User: The target is a MmcQ/YjbR family DNA-binding protein from Deinococcus: MKLVSELRSMCAAFPGSRETFPFDHQNLVFKVGGEDRDTHNLAGIWKMYAMVNITEDPLRLLVKCDRVRSAALREQFPAIHPAAYFGGHWIFLPLDGTLPGGLVEELLRTSYQVVVTKSLPGRIRERLSAC

The starting design is an 89-residue minibinder: GYVVHVLVDVKKLKNYLDRKAEEEFVKVLMEKAKSLKDREVLVVEVDGKKIKIEVKVLRRSEGGLILLFRLPSGNEVEALVLIEPEDEQ

Computed backbone of the complex, before any changes:
């Protein structure tokens, strides 16, 4: 995983996943969610599970990772950094080929799963599972 | 509640703020993020000294803000502030 096109392709395959540039044309956010018809919120409830600044070279992928695993990964791979001033379990993965093959993809998928499981309301999560 | 994330180029800030001033500035920013006006001066107090940082909101969105800080040196730094609801239990 080294290219924005590869990120977009993988993320597009996740159920309920959308991408957006919520702030500018540089910060690409991948979010998961859906409409919340129970509260008449058709704009929906959306949670970020990954972000990349597409102007960086090499790219850095921001993903959510639980605290225990984050600590282990950062100890094993010094190139993995905690996201400073992100409250919680967010890490930066360098997309420069220095990480083992498949690790970025695994952590991206895990971030999606963690957000769906722990951050989305159950009513939205259940809809994603029915897919 | 809400969780506030601040993504900023720490290397750029270190050129103009020492580590203690940087940490205090980010704390003040996280506290004020939801009520931040389009232009504000945030005051950071470190070791009895007050540091004034001008903050402009370049863009508001549902999920957060793009900010421009003007440091006492006159240099400008951008930051991304992400505001999310806390996770549901």
């Amino acid at each position: 995983m080294k290219l924005v096109s590869e990120l977009r392709s993988m993320c597009a395959a996740f159920p309920g996943s959308r991408e957006t540039f919520p702030f500018d044309h540089q910060n690409l956010v991948f979010k998961v969610g859906g409409e919340d018809r129970d509260t008449h919120n058709l704009a929906g409830i959306w949670k970020m599970y990954a972000m990349v600044n597409i102007t960086e070279d090499p790219l850095r992928l921001l993903v959510k990772c639980d605290r225990v695993r984050s600590a282990a990964l950062r100890e094993q791979f010094p190139a993995i950094h905690p996201a400073a001033y992100f409250g919680g379990h967010w890490i930066f993965l360098p997309l420069d080929g220095t990480l083992p093959g498949g690790l970025v993809e695994e952590l991206l998928r895990t971030s999606y799963q963690v957000v769906v499981t722990k951050s989305l309301p159950g009513r939205i999560r259940e809809r994603l599972s029915a897919c | 509640g809400y969780v506030v994330h601040v993504l900023v180029d720490v290397k750029k800030l270190k050129n103009y703020l020492d580590r203690k001033a940087e940490e205090e500035f980010v704390k003040v920013l996280m506290e004020k993020a939801k009520s931040l006006k389009d232009r504000e001066v945030l005051v950071v107090e470190v070791d009895g000294k007050k540091i004034k940082i001008e903050v402009k909101v370049l863009r508001r969105s549902e999920g957060g803000l793009i900010l421009l800080f003007r440091l006492p040196s006159g240099n400008e730094v951008e930051a991304l502030v992400l505001i999310e609801p806390e996770d549901e239990q």

How does it sit on the target?

Model: All structures and binding outcomes here are computed predictions, with no experimental measurements behind them. The binder grips two target loops. At one, its V8, E22, V26 and M30 surround target Y85, while its H5 and L7 meet F86. At the other, its R59, I66, L80 and L82 gather around target F23. Near the binder's tail, P85 and D87 hydrogen-bond to target K47 and S119, respectively. This is our first baseline.

User: Binder L7 rests against target F86 and F92. Is L7A a gain, a loss or neutral for binding?

Model: A predicted loss. The modelled pose is too uncertain to describe, but alanine is probably too short to reach those rings.

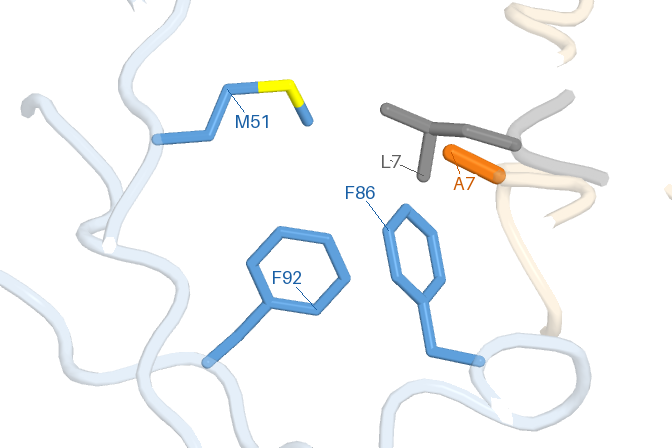
L7A near target M51, F86 and F92, with the old side chain gray, the new one orange and target residues blue. Throughout, dashed lines are the polar contacts of just the one model drawn; the text goes by what most predictions agree on, which may be fewer bonds.

User: Binder I66 touches target F23 and D24, and binder L82 touches F23 and M48. Briefly, what do I66K and L82F together do to binding?

Model: They are predicted to improve it greatly, and this design becomes the baseline. K66 keeps F23 and forms a salt bridge with D24, while F82 adds target M51 and F86. Binder R59 loses its hydrogen bond to the F23 backbone. Both charge pairing and fuller hydrophobic packing may help, but their shares cannot be separated.

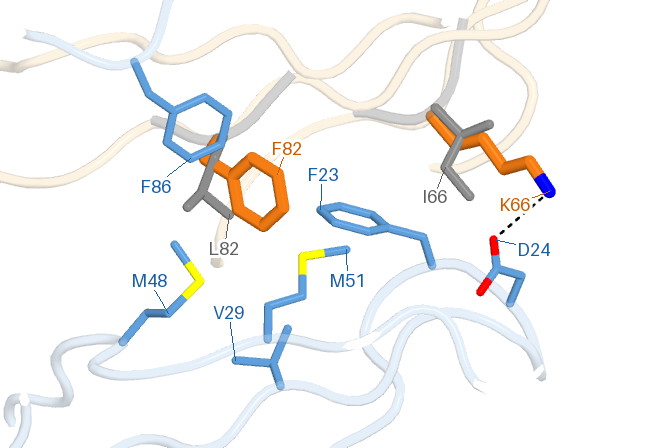
I66K and L82F with target F23, D24, M48, M51 and F86.

User: Binder V26, on the second helix, lies against target Y85. Following V26Y, how does binding compare with the baseline?

Model: It is expected to be weaker. Y26 still meets Y85, but binder V8 and M30 lose that ring, and a backbone hydrogen bond between binder V6 and Y85 breaks. The larger side chain seems to crowd out its neighbours.

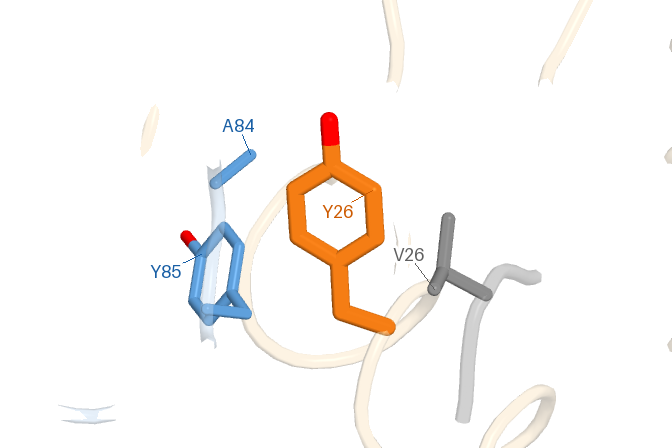
V26Y beside target A84 and Y85.

User: How would you label V26K, at that same contact with target Y85: gain, loss or neutral?

Model: A large predicted loss. K26 touches target Y85 and F86, but binder H5 and L7 trade F86 for W90 and A83, and the V6 backbone bond goes. A long, charged residue probably fits poorly where compact valine sits.

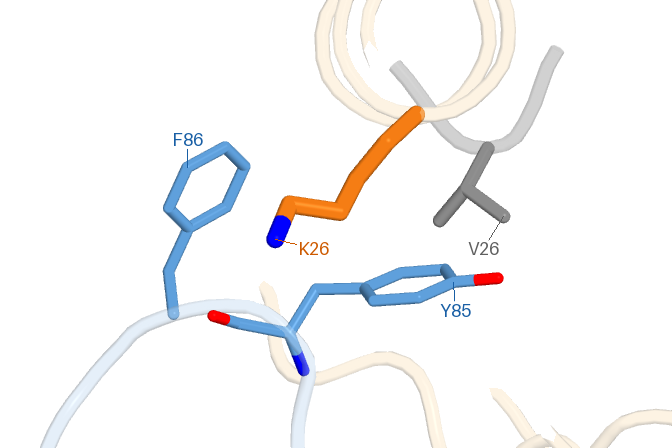
V26K beside target Y85 and F86.

User: Binder F82 contacts target F23, M48, M51 and F86. In brief, how does F82V affect binding?

Model: It severely impairs predicted binding. Valine reaches only F23, and binder H5 and L7 again slip off F86. This suggests that the hydrophobic patch needs a large side chain, though it does not tell us what I66K contributes.

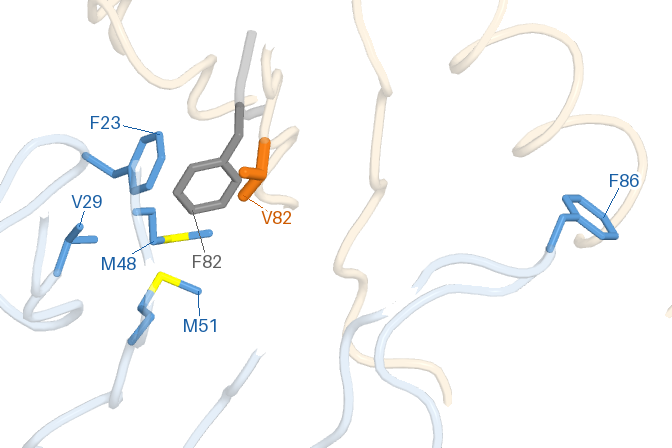
F82V among target F23, M48, M51 and F86.

User: Binder D87, in the tail loop, hydrogen-bonds to target S119. After D87F, how does the design compare with the baseline?

Model: It is predicted to bind better, so D87F is carried forward. The ring exchanges that bond for contact with target I45 and P121, likely burying nonpolar surface. Elsewhere, binder S61 gains a hydrogen bond to the target P22 backbone, and binder E84 a salt bridge with K47.

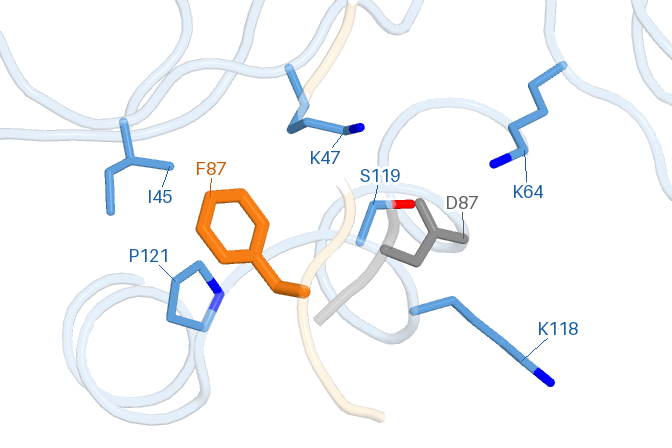
D87F with target I45, K47, S119 and P121.

User: Binder E84 lies along target K47, pairs with its charge and hydrogen-bonds to the M48 backbone. Is E84R a gain, a loss or neutral?

Model: A computed loss. Arginine only grazes M48, and binder P85 loses its backbone bond to K47. A positive charge beside that lysine is the likely problem.

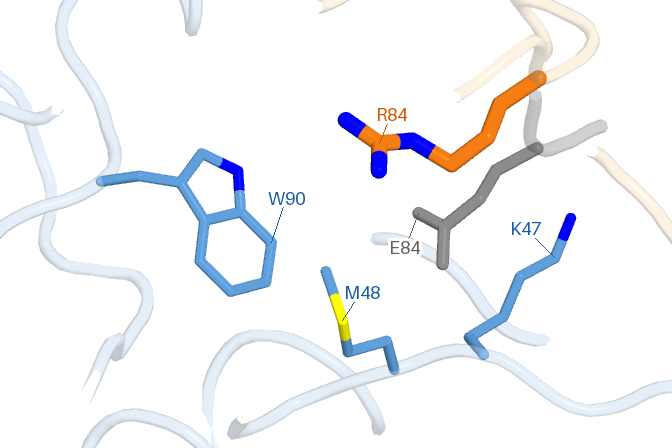
E84R near target K47, M48 and W90.

User: Binder H5, on the first strand, leans on target F86. Briefly, H5F and binding?

Model: Strongly impaired, in the prediction. The pose shifts, with F5 against target G87 and W90, while binder L7 and F82 lose F86 and M30 loses Y85. Histidine's polar atoms may help position this strand.

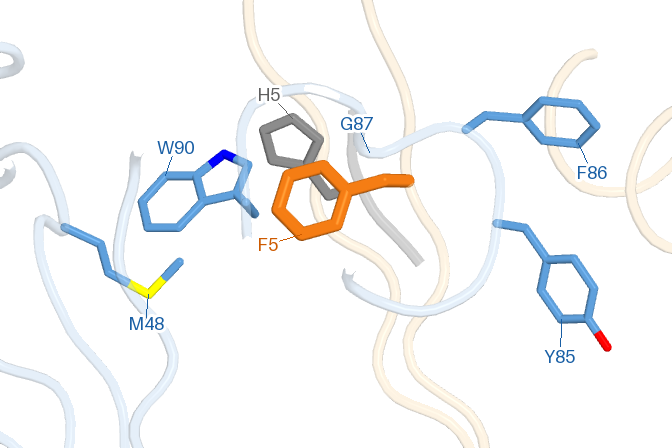
H5F with target F86, G87 and W90.

User: Back at binder E84, the partner of target K47 and M48, how does E84D compare with the baseline?

Model: Modelled binding is comparable, and the baseline keeps glutamate. Aspartate retains the K47 salt bridge without the M48 hydrogen bond, suggesting that charge matters more than reach here.

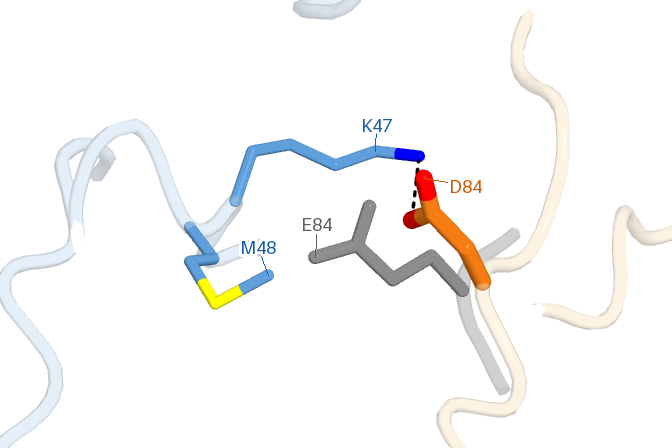
E84D beside target K47 and M48.

User: Binder E23 only brushes target Y85, as binder V81 does F23. Is E23R with V81E a gain, a loss or neutral?

Model: A large predicted loss. R23 still hardly meets Y85, and E81 has no stable target contact. Binder V6 and M30 lose their hold on Y85, and E84 switches from target K47 to K64. A charge at 81 might unsettle the strand carrying F82, but neither mutation can be blamed individually.

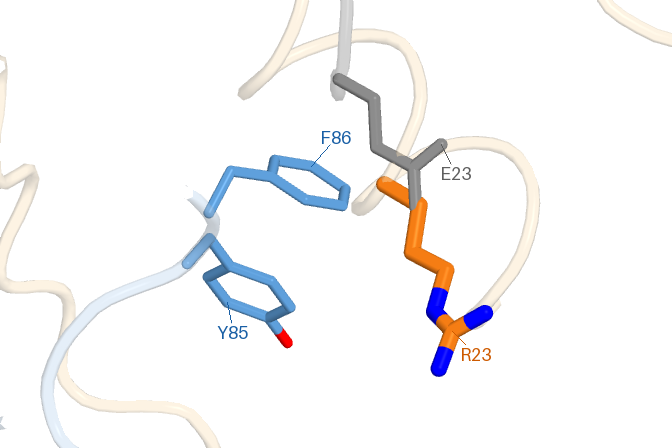
E23R near target Y85 and F86.

User: Binder V10, on the first helix, skims target A84 and Y85. In short, what does V10E do to binding?

Model: It improves predicted binding and joins the baseline. Glutamate touches the same residues just as lightly, so the contacts do not explain the gain.

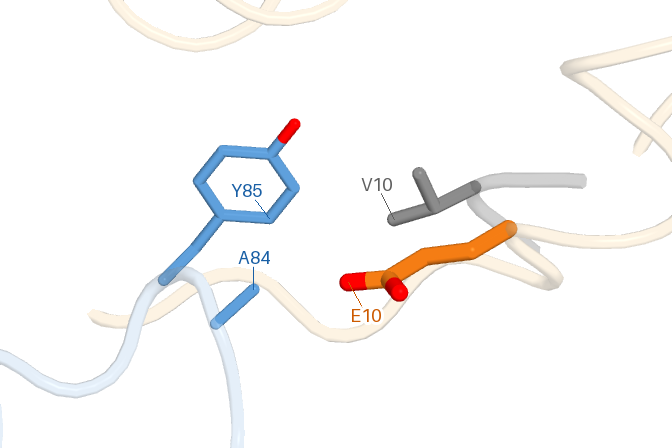
V10E near target A84 and Y85.

User: Binder V26 still sits against target Y85. Following V26Y on this baseline, how does binding compare?

Model: It is expected to be much weaker. Y26 keeps touching Y85, but binder V8 loses its contact with that residue and E22 its hydrogen bond. Again, bulk appears to disturb the pocket.

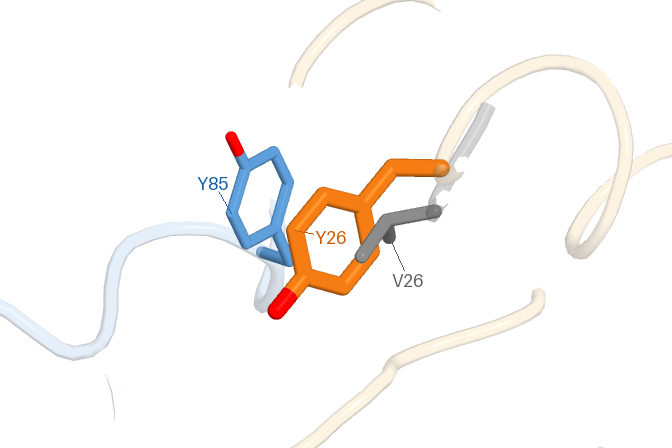
V26Y beside target Y85.

User: Binder E84 still bonds to target K47 and the M48 backbone. How would you label E84R in this background?

Model: As a predicted loss. Arginine finds no lasting target contact, and binder S61 no longer rests against target P22. This fits a preference for an acid opposite K47.

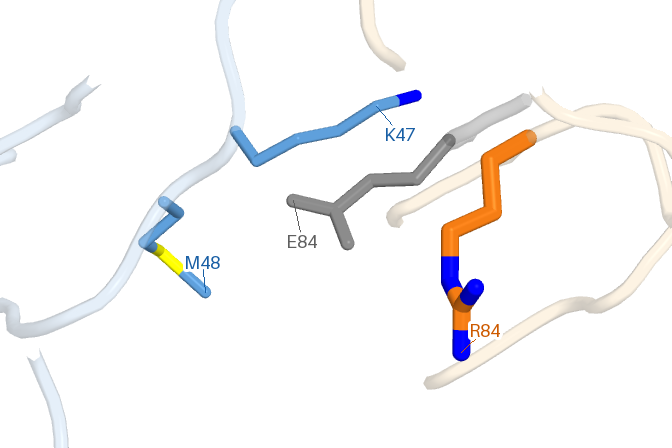
E84R near target K47 and M48.

User: And briefly, H5F on this baseline, where binder H5 still touches target F86?

Model: It sharply impairs computed binding. This time F5 stays on F86, although binder M30 again loses target Y85. The contacts alone hardly account for so large a drop.

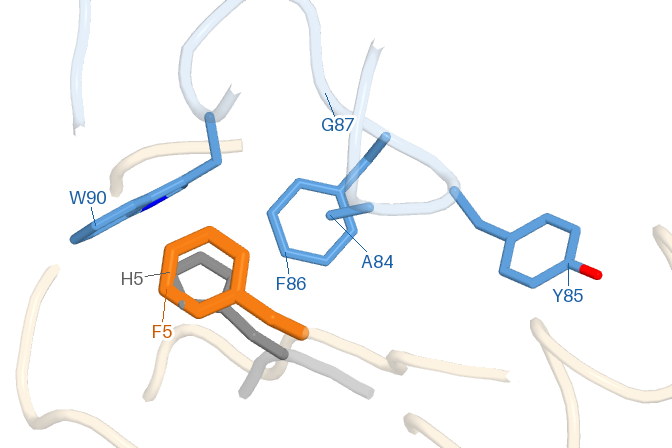
H5F with target Y85, F86 and W90.

User: With H5Y at that same contact with target F86, how does the design compare with the baseline?

Model: It is predicted to bind about equally, and histidine stays. Tyrosine touches target F86 and W90. Since tyrosine is tolerated and phenylalanine is not, a polar group on the ring may matter more than ring size, though no specific hydrogen bond confirms this.

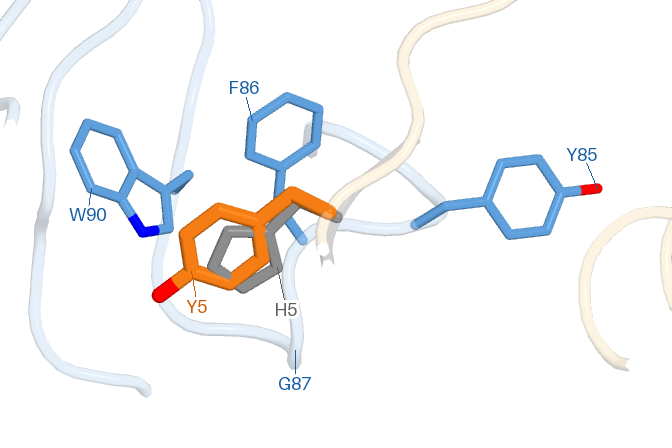
H5Y with target F86, G87 and W90.

User: Binder S61 touches target P22 and hydrogen-bonds to its backbone. Gain, loss or neutral for S61W?

Model: A large modelled loss. Tryptophan lies against target P22 and F23 but gives up the hydrogen bond. A small polar side chain probably suits this close approach to the loop better.

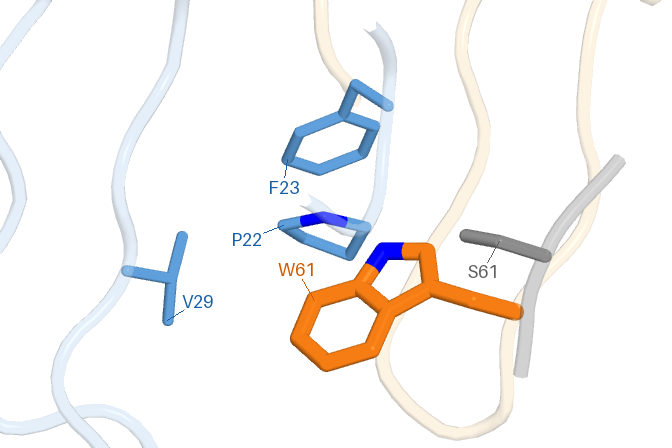
S61W beside target P22 and F23.

User: Binder P85 hydrogen-bonds through its backbone to target K47. P85E and binding?

Model: No clear predicted effect, so proline remains. E85 makes the same bond, which presumably depends little on the side chain. Binder H5 gains contact with target W90, while E84 loses its bond to M48.

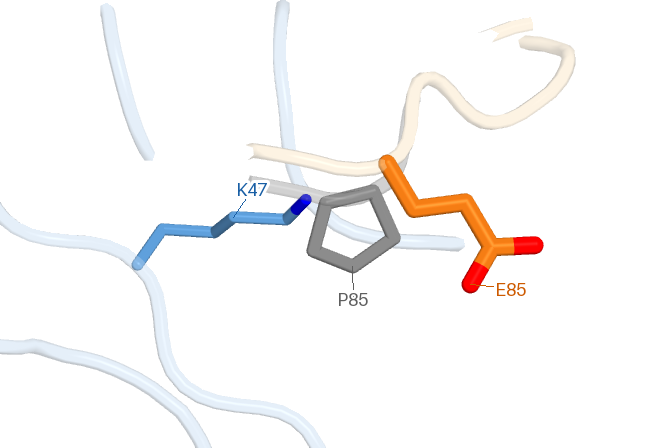
P85E beside target K47.

User: Binder E88, in the tail, has no persistent target contact. After E88H, how does binding compare?

Model: It is expected to be similar, leaving the baseline unchanged. Histidine finds no regular partner either, which likely explains the indifference.

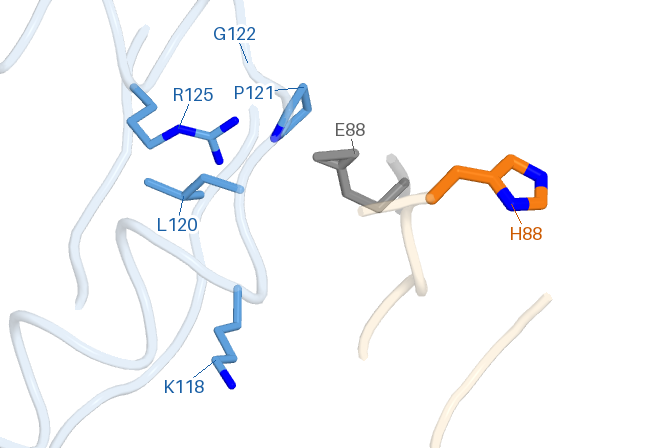
E88H with target K118, P121 and R125.

User: Binder F87 covers target I45 and P121. Would you call F87E a gain, a loss or neutral?

Model: A predicted loss. Glutamate leaves that patch for a salt bridge with target K64, and binder E84 loses its bonds to K47 and M48. As with the original aspartate, a polar contact seems to be worth less here than nonpolar packing.

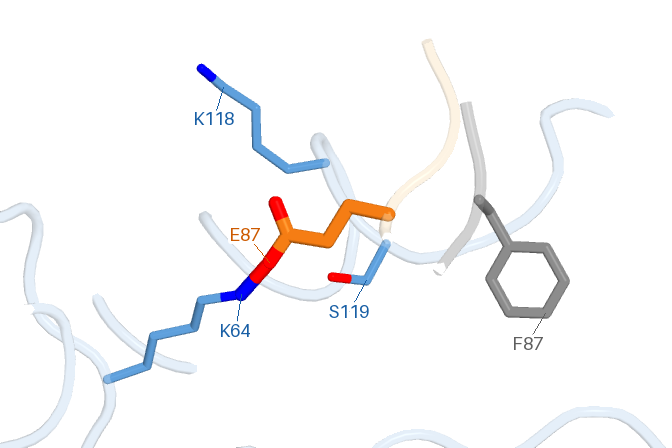
F87E near target K64, K118 and S119, with the old binder laid onto the new pose.

User: Which design ranks best overall?

Model: The one carrying V10E, I66K, L82F and D87F. It is predicted to bind far better than the start, with a confidently modelled interface. Its sequence is: GYVVHVLVDEKKLKNYLDRKAEEEFVKVLMEKAKSLKDREVLVVEVDGKKIKIEVKVLRRSEGGLKLLFRLPSGNEVEALVFIEPEFEQ

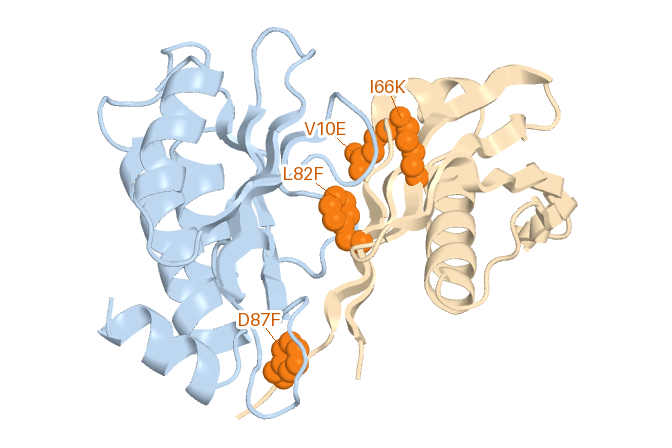
The whole final complex, with the target pale blue, the binder pale orange and side chains that differ from the start as orange spheres.

User: What does this target want from a binder?

Model: The predictions favor a close fit around the aromatic residues of its two loops. Target Y85 is held by binder V8, E22, M30, a compact valine at 26 and the V6 backbone. Target F86 is best met by leucine at binder position 7 and a ring with a polar group, histidine or tyrosine, at 5.

Phenylalanine at binder position 82 spans both loops, touching target F23 and F86 as well as M48 and M51. Binder R59, K66 and L80 also flank F23, with K66 pairing with target D24, while a small serine at 61 bonds to the P22 backbone.

Toward the binder's tail, the predictions favor an acid at 84 for target K47 and a hydrophobic ring at 87 for I45 and P121. They also prefer glutamate to valine at 10, for unclear reasons, while 85 and 88 tolerate the mutations tried.

They argue against shrinking binder residue 7 or 82, placing bulky or long side chains at 26, or using phenylalanine at 5, tryptophan at 61, arginine at 84, an acid at 87, or E23R and V81E together.